Student: How does a nanobody grip a protein surface that mixes polar side chains, exposed backbone and small nonpolar patches? The target here is an HTH hxlR-type domain-containing protein from Bacteroidota.

Target sequence: MRHTYHDIECCAAKVALDQISGKWKPIIIFHLSAGPRRFSELWREIPRVSKKVMLEQLRQLEAATLVERTVHNGFPPEVTYHLSGKGQQLAPILQQLEQWALTHIEGVVQIS

Starting nanobody: EVQLVESGGGLVQAGGSLRLSCVASGISVSTNQIAWYRQPPGNERDWVATILFTILGYADSVKGRFTVSRDNAKNTLYLQMNSLEPEDTATYYCWDPANKIWGQGTLVTVSS

Modelled complex:
Amino acid sequence: MRHTYHDIECCAAKVALDQISGKWKPIIIFHLSAGPRRFSELWREIPRVSKKVMLEQLRQLEAATLVERTVHNGFPPEVTYHLSGKGQQLAPILQQLEQWALTHIEGVVQIS
Amino acid sequence: EVQLVESGGGLVQAGGSLRLSCVASGISVSTNQIAWYRQPPGNERDWVATILFTILGYADSVKGRFTVSRDNAKNTLYLQMNSLEPEDTATYYCWDPANKIWGQGTLVTVSS
């Protein structure tokens, strides 16, 4: 079997989509595009996700270098999640996908 | 190297307005997320507002009163603060999450 023109490994768009696949990752990136968040703030903004699932999704986004944590000085130390530089450049692409879906897919509603 | 320099702080009466500036160098405000934070006297730094491309975010306490914007030609971020209250008294900072750089801050004092 050849990997020439049927081998999807060369498709950069698929590689990018794999980084953010699943129910929660695009939603998390969308919220962090609007600004940095403490875990509790982000969790409050995304109802229906369990704490365990949210932590695992954040860990996967960190492993993909799309989201970062910053520990701010102080007592107690404050931890803030935010988009990495790489994640920041992905944010407007996701916004365009959202606009495409709102335009072309029936029953899609924008959640404020 | 990344530098953020805030200016425009000062003394203002309650109900008044003030516009803060954050001049960036070493990064572009058009493509990088920059956040406004504030630190009230004796308190921790709190997130205020964020801009990333066309995506805006505001803390609940400032929604409807504060507006973040930018001038790409001057590589400058603005925070327009209207209907100021004594609780808005703080040192205001710009923060670059991706590079983890803070500005020096600009003091805003709102007198009653």
């Amino acid at each position: 079997m050849r990997h020439t023109y049927h081998d999807i490994e060369c498709c950069a768009a698929k590689v990018a989509l794999d980084q953010i696949s699943g129910k929660w990752k695009p939603i998390i990136i969308f919220h962090l595009s609007a600004g940095p968040r403490r875990f509790s703030e982000l969790w409050r903004e995304i109802p229906r996700v369990s704490k365990k699932v949210m932590l695992e999704q954040l860990r996967q986004l960190e492993a993909a270098t799309l989201v970062e944590r910053t520990v701010h000085n102080g007592f107690p130390p404050e931890v803030t999640y935010h988009l990495s530089g790489k994640g920041q450049q992905l944010a407007p692409i996701l916004q365009q996908l959202e606009q495409w879906a709102l335009t072309h897919i029936e029953g899609v509603v924008q959640i404020s | 190297e990344v530098q953020l320099v805030e200016s425009g702080g000062g003394l203002v009466q309650a109900g008044g307005s003030l516009r803060l500036s954050c001049v960036a160098s070493g990064i572009s405000v058009s493509t990088n997320q920059i956040a406004w934070y504030r630190q009230p006297p004796g308190n921790e730094r709190d997130w205020v507002a964020t801009i990333l491309f066309t995506i805006l975010g505001y803390a609940d306490s400032v929604k409807g009163r504060f507006t973040v914007s930018r001038d790409n030609a001057k590589n400058t971020l603005y925070l327009q603060m209207n209907s100021l209250e004594p609780e808005d008294t703080a040192t205001y900072y710009c923060w670059d999450p991706a590079n983890k750089i803070w500005g020096q801050g600009t003091l805003v004092t709102v007198s009653s």

Tutor: It has to reconcile hydrogen bonding with close packing. All the structures and outcomes here are computed predictions, not measurements. Numbering runs sequentially along each chain, with no antibody scheme. At the start, binder Q33 in CDR1 hydrogen-bonds to the target's backbone, CDR2 lies against target S33, P92 and Q95, and CDR3 meets target H82.

Student: What does G to V at binder position 57 do?

Tutor: It is predicted to be harmful. G57, in CDR2, only grazes target A34, and the mutant has no reliable placement. Valine may crowd that spot or restrict a backbone that needs glycine's freedom.

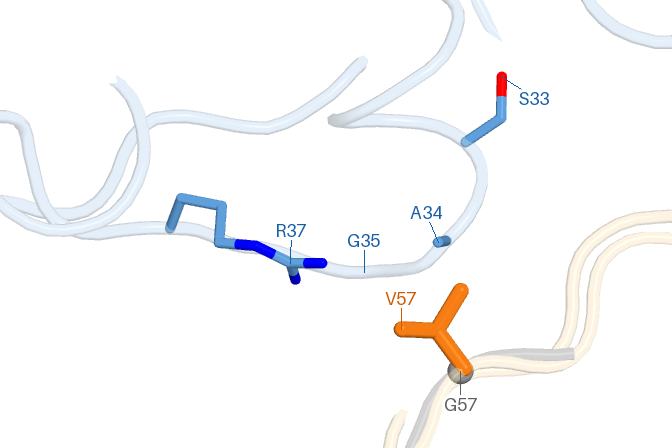
G to V at position 57 is overlaid on the earlier pose near target A34 and G35, with the old side chain gray, the new one orange and target residues blue. Only one of the repeated predictions is pictured each time, with dashes for its possible hydrogen bonds; a bond that most other predictions lack is treated as absent in the text.

Student: What about I to H at position 55, G to W at 57 and K to Y at 100 together?

Tutor: The modelled interaction gets weaker. I55 rests against target S33 and Q95, while G57 and CDR3's K100 hardly reach the target. The mutant's pose is uncertain, and no single change can be blamed.

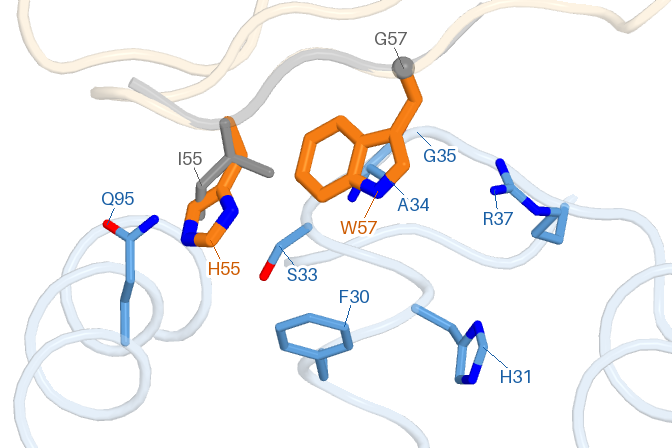
I to H at 55 and G to W at 57 are overlaid on the earlier pose near target S33, A34 and Q95.

Student: And I to S at position 55 alone?

Tutor: That is predicted to be harmful too. Its contacts are unresolved, but small, polar serine probably cannot cover target S33 and Q95 as isoleucine does.

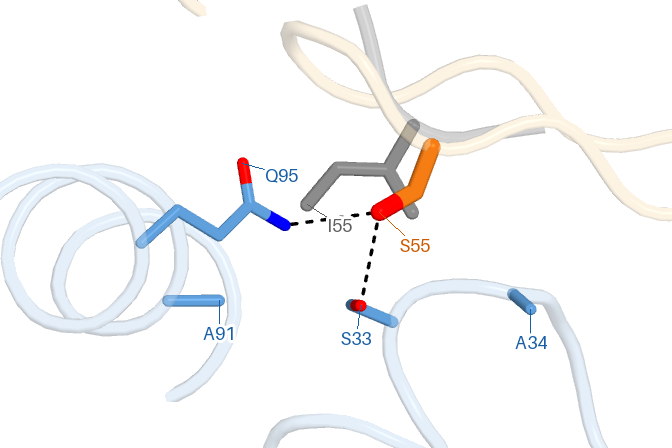
I to S at 55 is shown with target S33, A34 and Q95.

Student: How does L to R at position 52 fare?

Tutor: The modelled interaction weakens, so the start remains the working design. L52, in CDR2, lies against target S33 and Q88. Arginine yields no trustworthy pose, perhaps because its charge is costly to bury there.

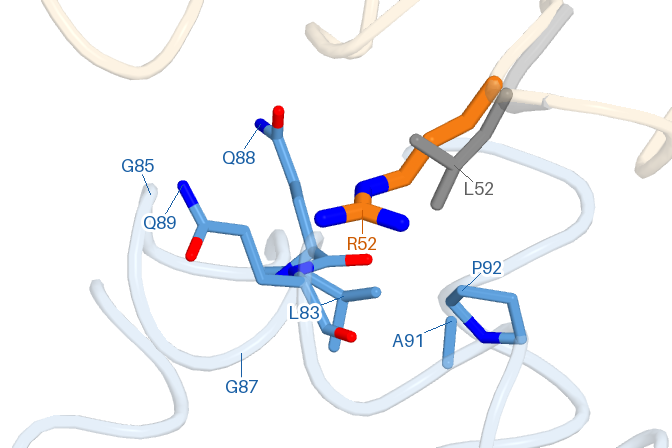
L to R at 52 is overlaid on the earlier pose near target Q88, A91 and P92.

Student: And L to F at position 52?

Tutor: It is predicted to be helpful, and this mutant becomes the working design. Phenylalanine keeps leucine's contacts with target S33 and Q88 and adds A91, suggesting that the ring fills more room along that helix. Elsewhere, binder D46 gains a salt bridge to target R38.

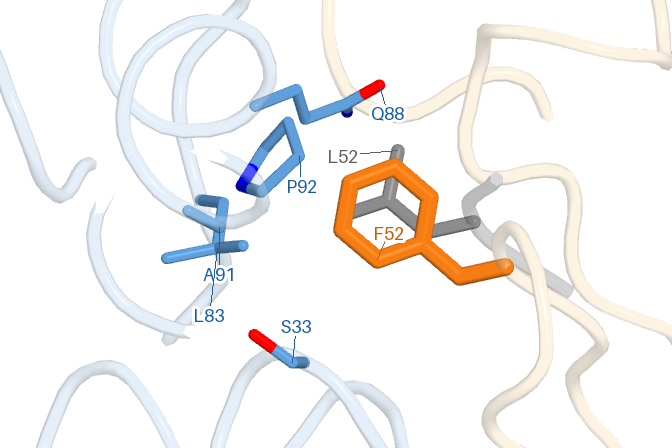
L to F at 52 is shown with target S33, Q88 and A91.

Student: What happens with N to E at position 32?

Tutor: The modelled interaction gets much weaker. N32, in CDR1, merely brushes target Q88, and the mutant cannot be placed with confidence, so the contacts do not explain the loss.

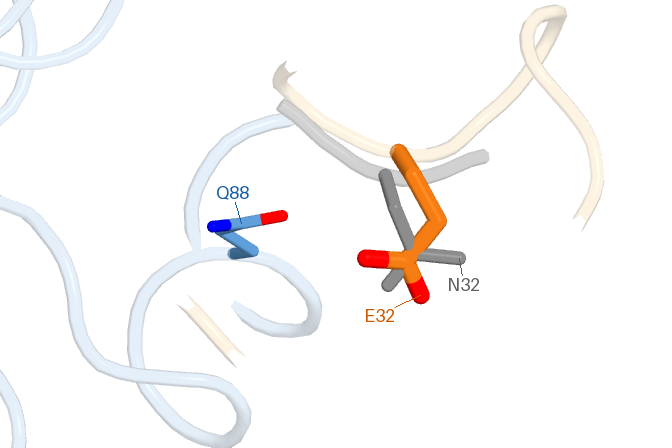
N to E at 32 is shown with target Q88.

Student: What about F to W at position 52?

Tutor: It is predicted to be very harmful. F52 fits against target S33, Q88 and A91, whereas tryptophan gives no dependable pose. Its double ring may be too large for the space.

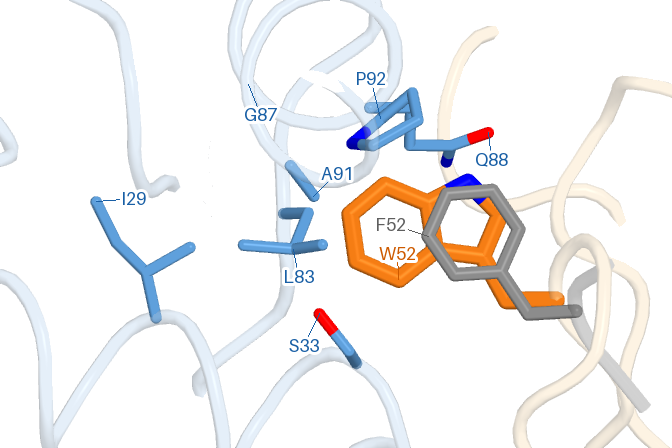
F to W at 52 is overlaid on the earlier pose near target S33, Q88 and A91.

Student: And F to S at position 52?

Tutor: Again the modelled interaction is far weaker, so F52 stays. The pose is uncertain, but serine presumably leaves the space beside target Q88 and A91 empty. This position seems to need a nonpolar group of a particular size.

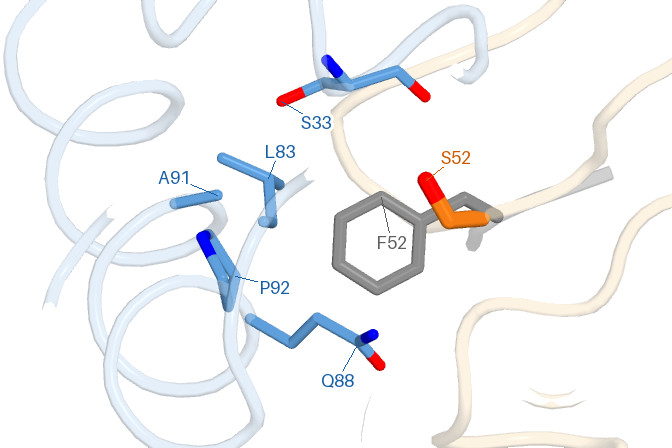
F to S at 52 is overlaid on the earlier pose near target S33, Q88 and A91.

Student: What does I to F at position 55 do?

Tutor: The modelled interaction gets stronger, and F55 joins F52 in the working design. Isoleucine now touches target S33 and A34; phenylalanine also reaches F30 and Q95, plausibly benefiting from ring-to-ring contact. Binder G57 gains a backbone hydrogen bond to target A34. The D46 salt bridge and binder A35's contact with target P36 disappear, as does a close approach of like charges, binder E44 and target E78.

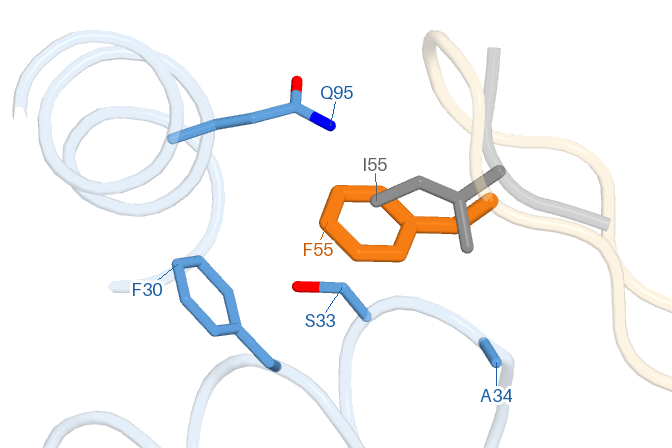
I to F at 55 is shown with target F30, S33, A34 and Q95.

Student: How about N to I at position 32, F to I at 52 and F to L at 53?

Tutor: The combination is predicted to be very harmful. Beforehand, N32 grazes target Q88, F52 meets S33 and Q88, and F53 covers P92; afterwards the pose is unclear. Losing the ring at 52 is a plausible cause, though this mutant does not isolate it.

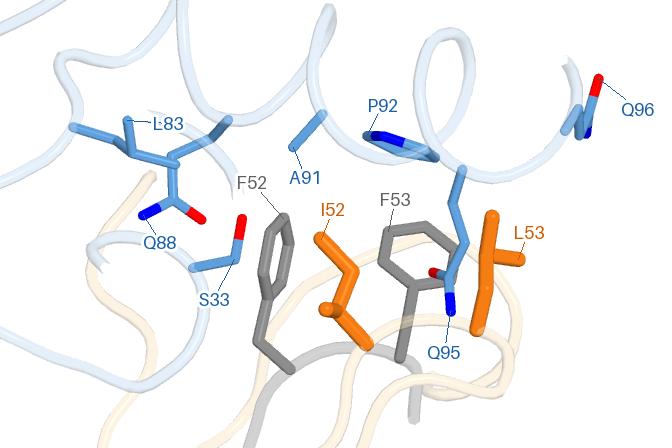
F to I at 52 and F to L at 53 are shown with target S33, Q88 and P92.

Student: And Q to H at position 33?

Tutor: The modelled interaction weakens sharply. Binder Q33 hydrogen-bonds to the backbone of target L32 and S33, lies against target Q88, and bonds to it through its own backbone. Histidine gives no reliable pose; being shorter and stiffer, it probably cannot reproduce glutamine's geometry.

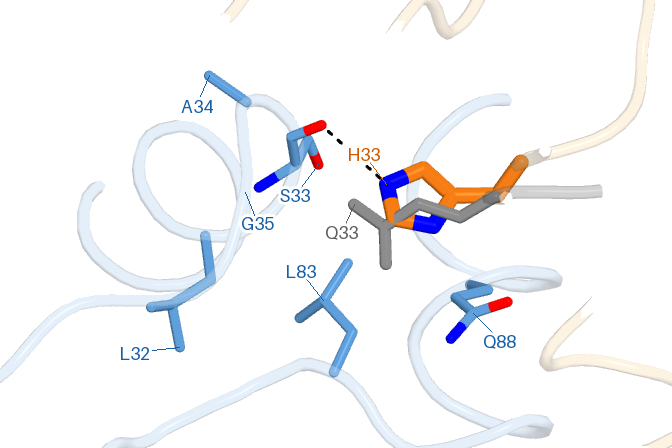
Q to H at 33 is shown with target L32, S33 and Q88.

Student: What about F to M at position 55?

Tutor: It is predicted to be very harmful. F55 spans target F30, S33, A34 and Q95, while methionine's contacts are unresolved. Both are nonpolar, so the ring's flat, rigid shape probably matters.

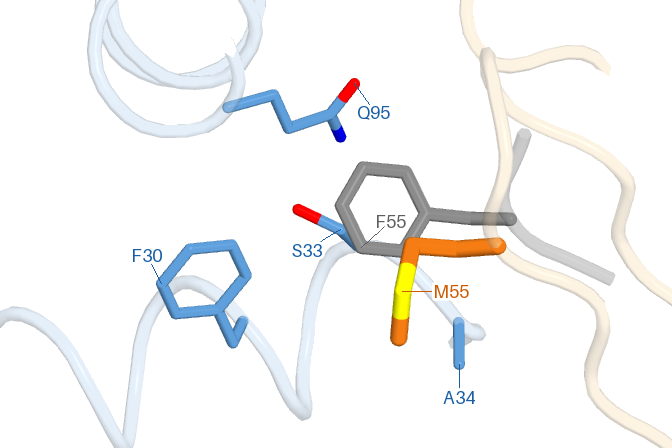
F to M at 55 is shown with target F30, S33, A34 and Q95.

Student: And N to T at position 32, Q to R at 33 and P to T at 97?

Tutor: The modelled interaction becomes much weaker, leaving the working design unchanged. N32 and CDR3's P97 only skim the target, so losing Q33's hydrogen bonds is the likeliest explanation. With combined changes and no settled pose, that remains an inference.

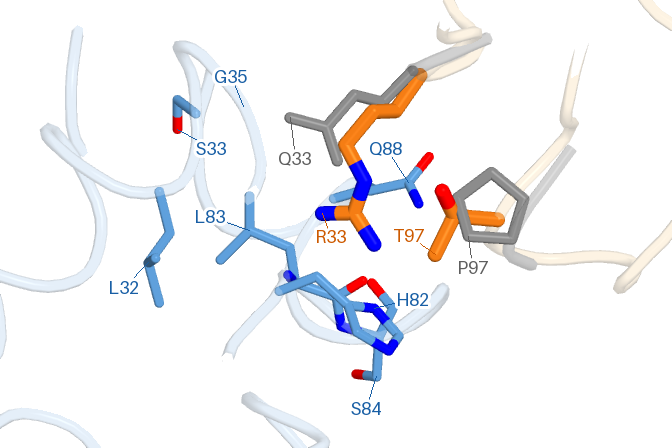
Q to R at 33 and P to T at 97 are overlaid on the earlier pose near target S33, H82 and Q88.

Student: What about N to F at position 32, F to L at 53 and P to F at 97?

Tutor: Together they are predicted to be very helpful, and all enter the working design. P97 only brushes target H82 and Q88, but F97 settles against P36 and H82, whose rings suit an aromatic partner. Where F53 covers target P92, L53 also meets A91 and Q95. Position 32 still just grazes target Q88, and binder G57's backbone hydrogen bond is lost. Broader packing may explain the gain, but no change earns the credit alone.

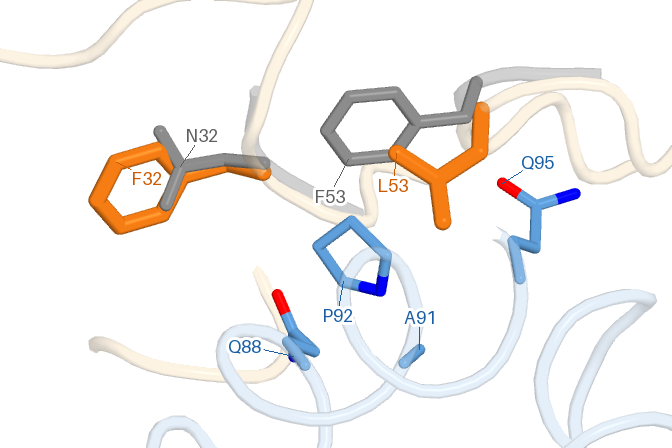
F to L at 53 and N to F at 32 are shown with target Q88, A91, P92 and Q95.

Student: How do T to A at position 50, F to W at 52 and F to Y at 55 fare?

Tutor: The modelled interaction gets far weaker, with no convincing pose. Alanine may lose T50's packing against target A34 and G35, and tyrosine adds a hydroxyl to the ring beside target F30. Tryptophan at 52 is already predicted to be very harmful alone, so it could suffice.

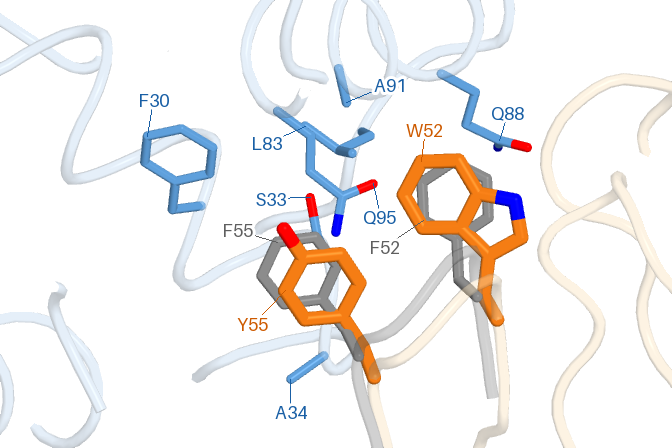
F to W at 52 and F to Y at 55 are shown with target F30, S33, Q88 and Q95.

Student: And F to M at position 32, Q to L at 33 and F to Y at 97?

Tutor: That set is predicted to be very harmful and is not kept. Its placement is uncertain, but leucine's side chain cannot make Q33's hydrogen bonds. Altering F97 against target P36 and H82, or F32 near target Q88, may also contribute.

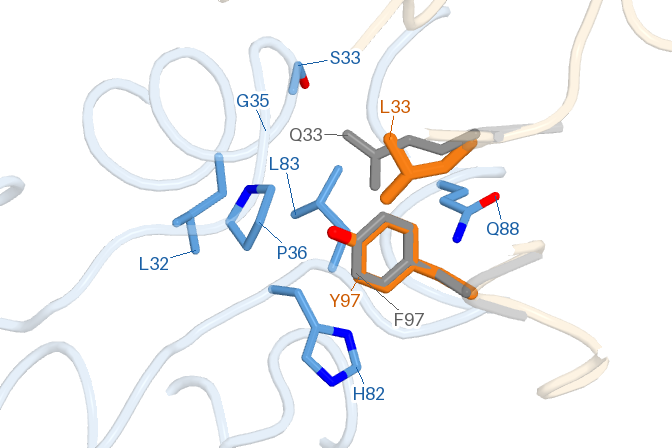
Q to L at 33 and F to Y at 97 are overlaid on the earlier pose near target L32, S33, P36 and H82.

Student: Which design comes out best overall?

Tutor: The one carrying F32, F52, L53, F55 and F97. Its modelled interaction is far stronger than the start's, and its predicted interface is moderately confident.

Final sequence: EVQLVESGGGLVQAGGSLRLSCVASGISVSTFQIAWYRQPPGNERDWVATIFLTFLGYADSVKGRFTVSRDNAKNTLYLQMNSLEPEDTATYYCWDFANKIWGQGTLVTVSS

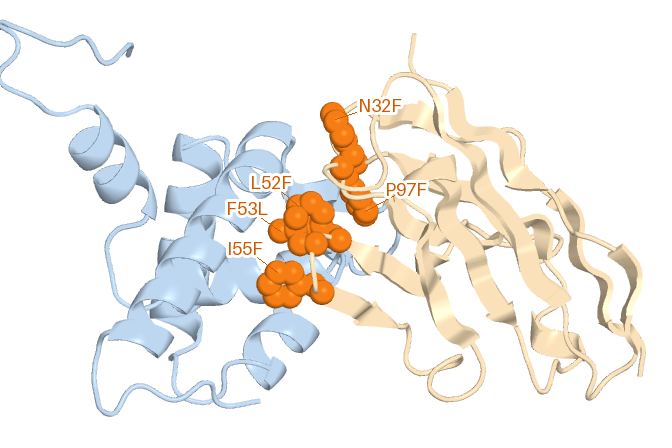
The final complex shows the target in pale blue and the binder in pale orange, with side chains that differ from the start as orange spheres.

Student: So what does this target want from a binder?

Tutor: The predictions favor glutamine at binder position 33, bonding to the backbone of target L32 and S33, with fitted nonpolar groups around it. They favor phenylalanine at 52 against target Q88 and A91, and at 55 against target F30. Binder L53 over target P92 and F97 against target P36 and H82 are favored as a set with F32.

Binder W47 and T50 cover the target's A34 to P36 stretch, T54 hydrogen-bonds to target Q95, and K100 forms a salt bridge with target E68, though none is tested alone. The predictions argue against replacing Q33, against charged, small or oversized side chains at 52, and against serine or methionine at 55, valine at 57 and glutamate at 32.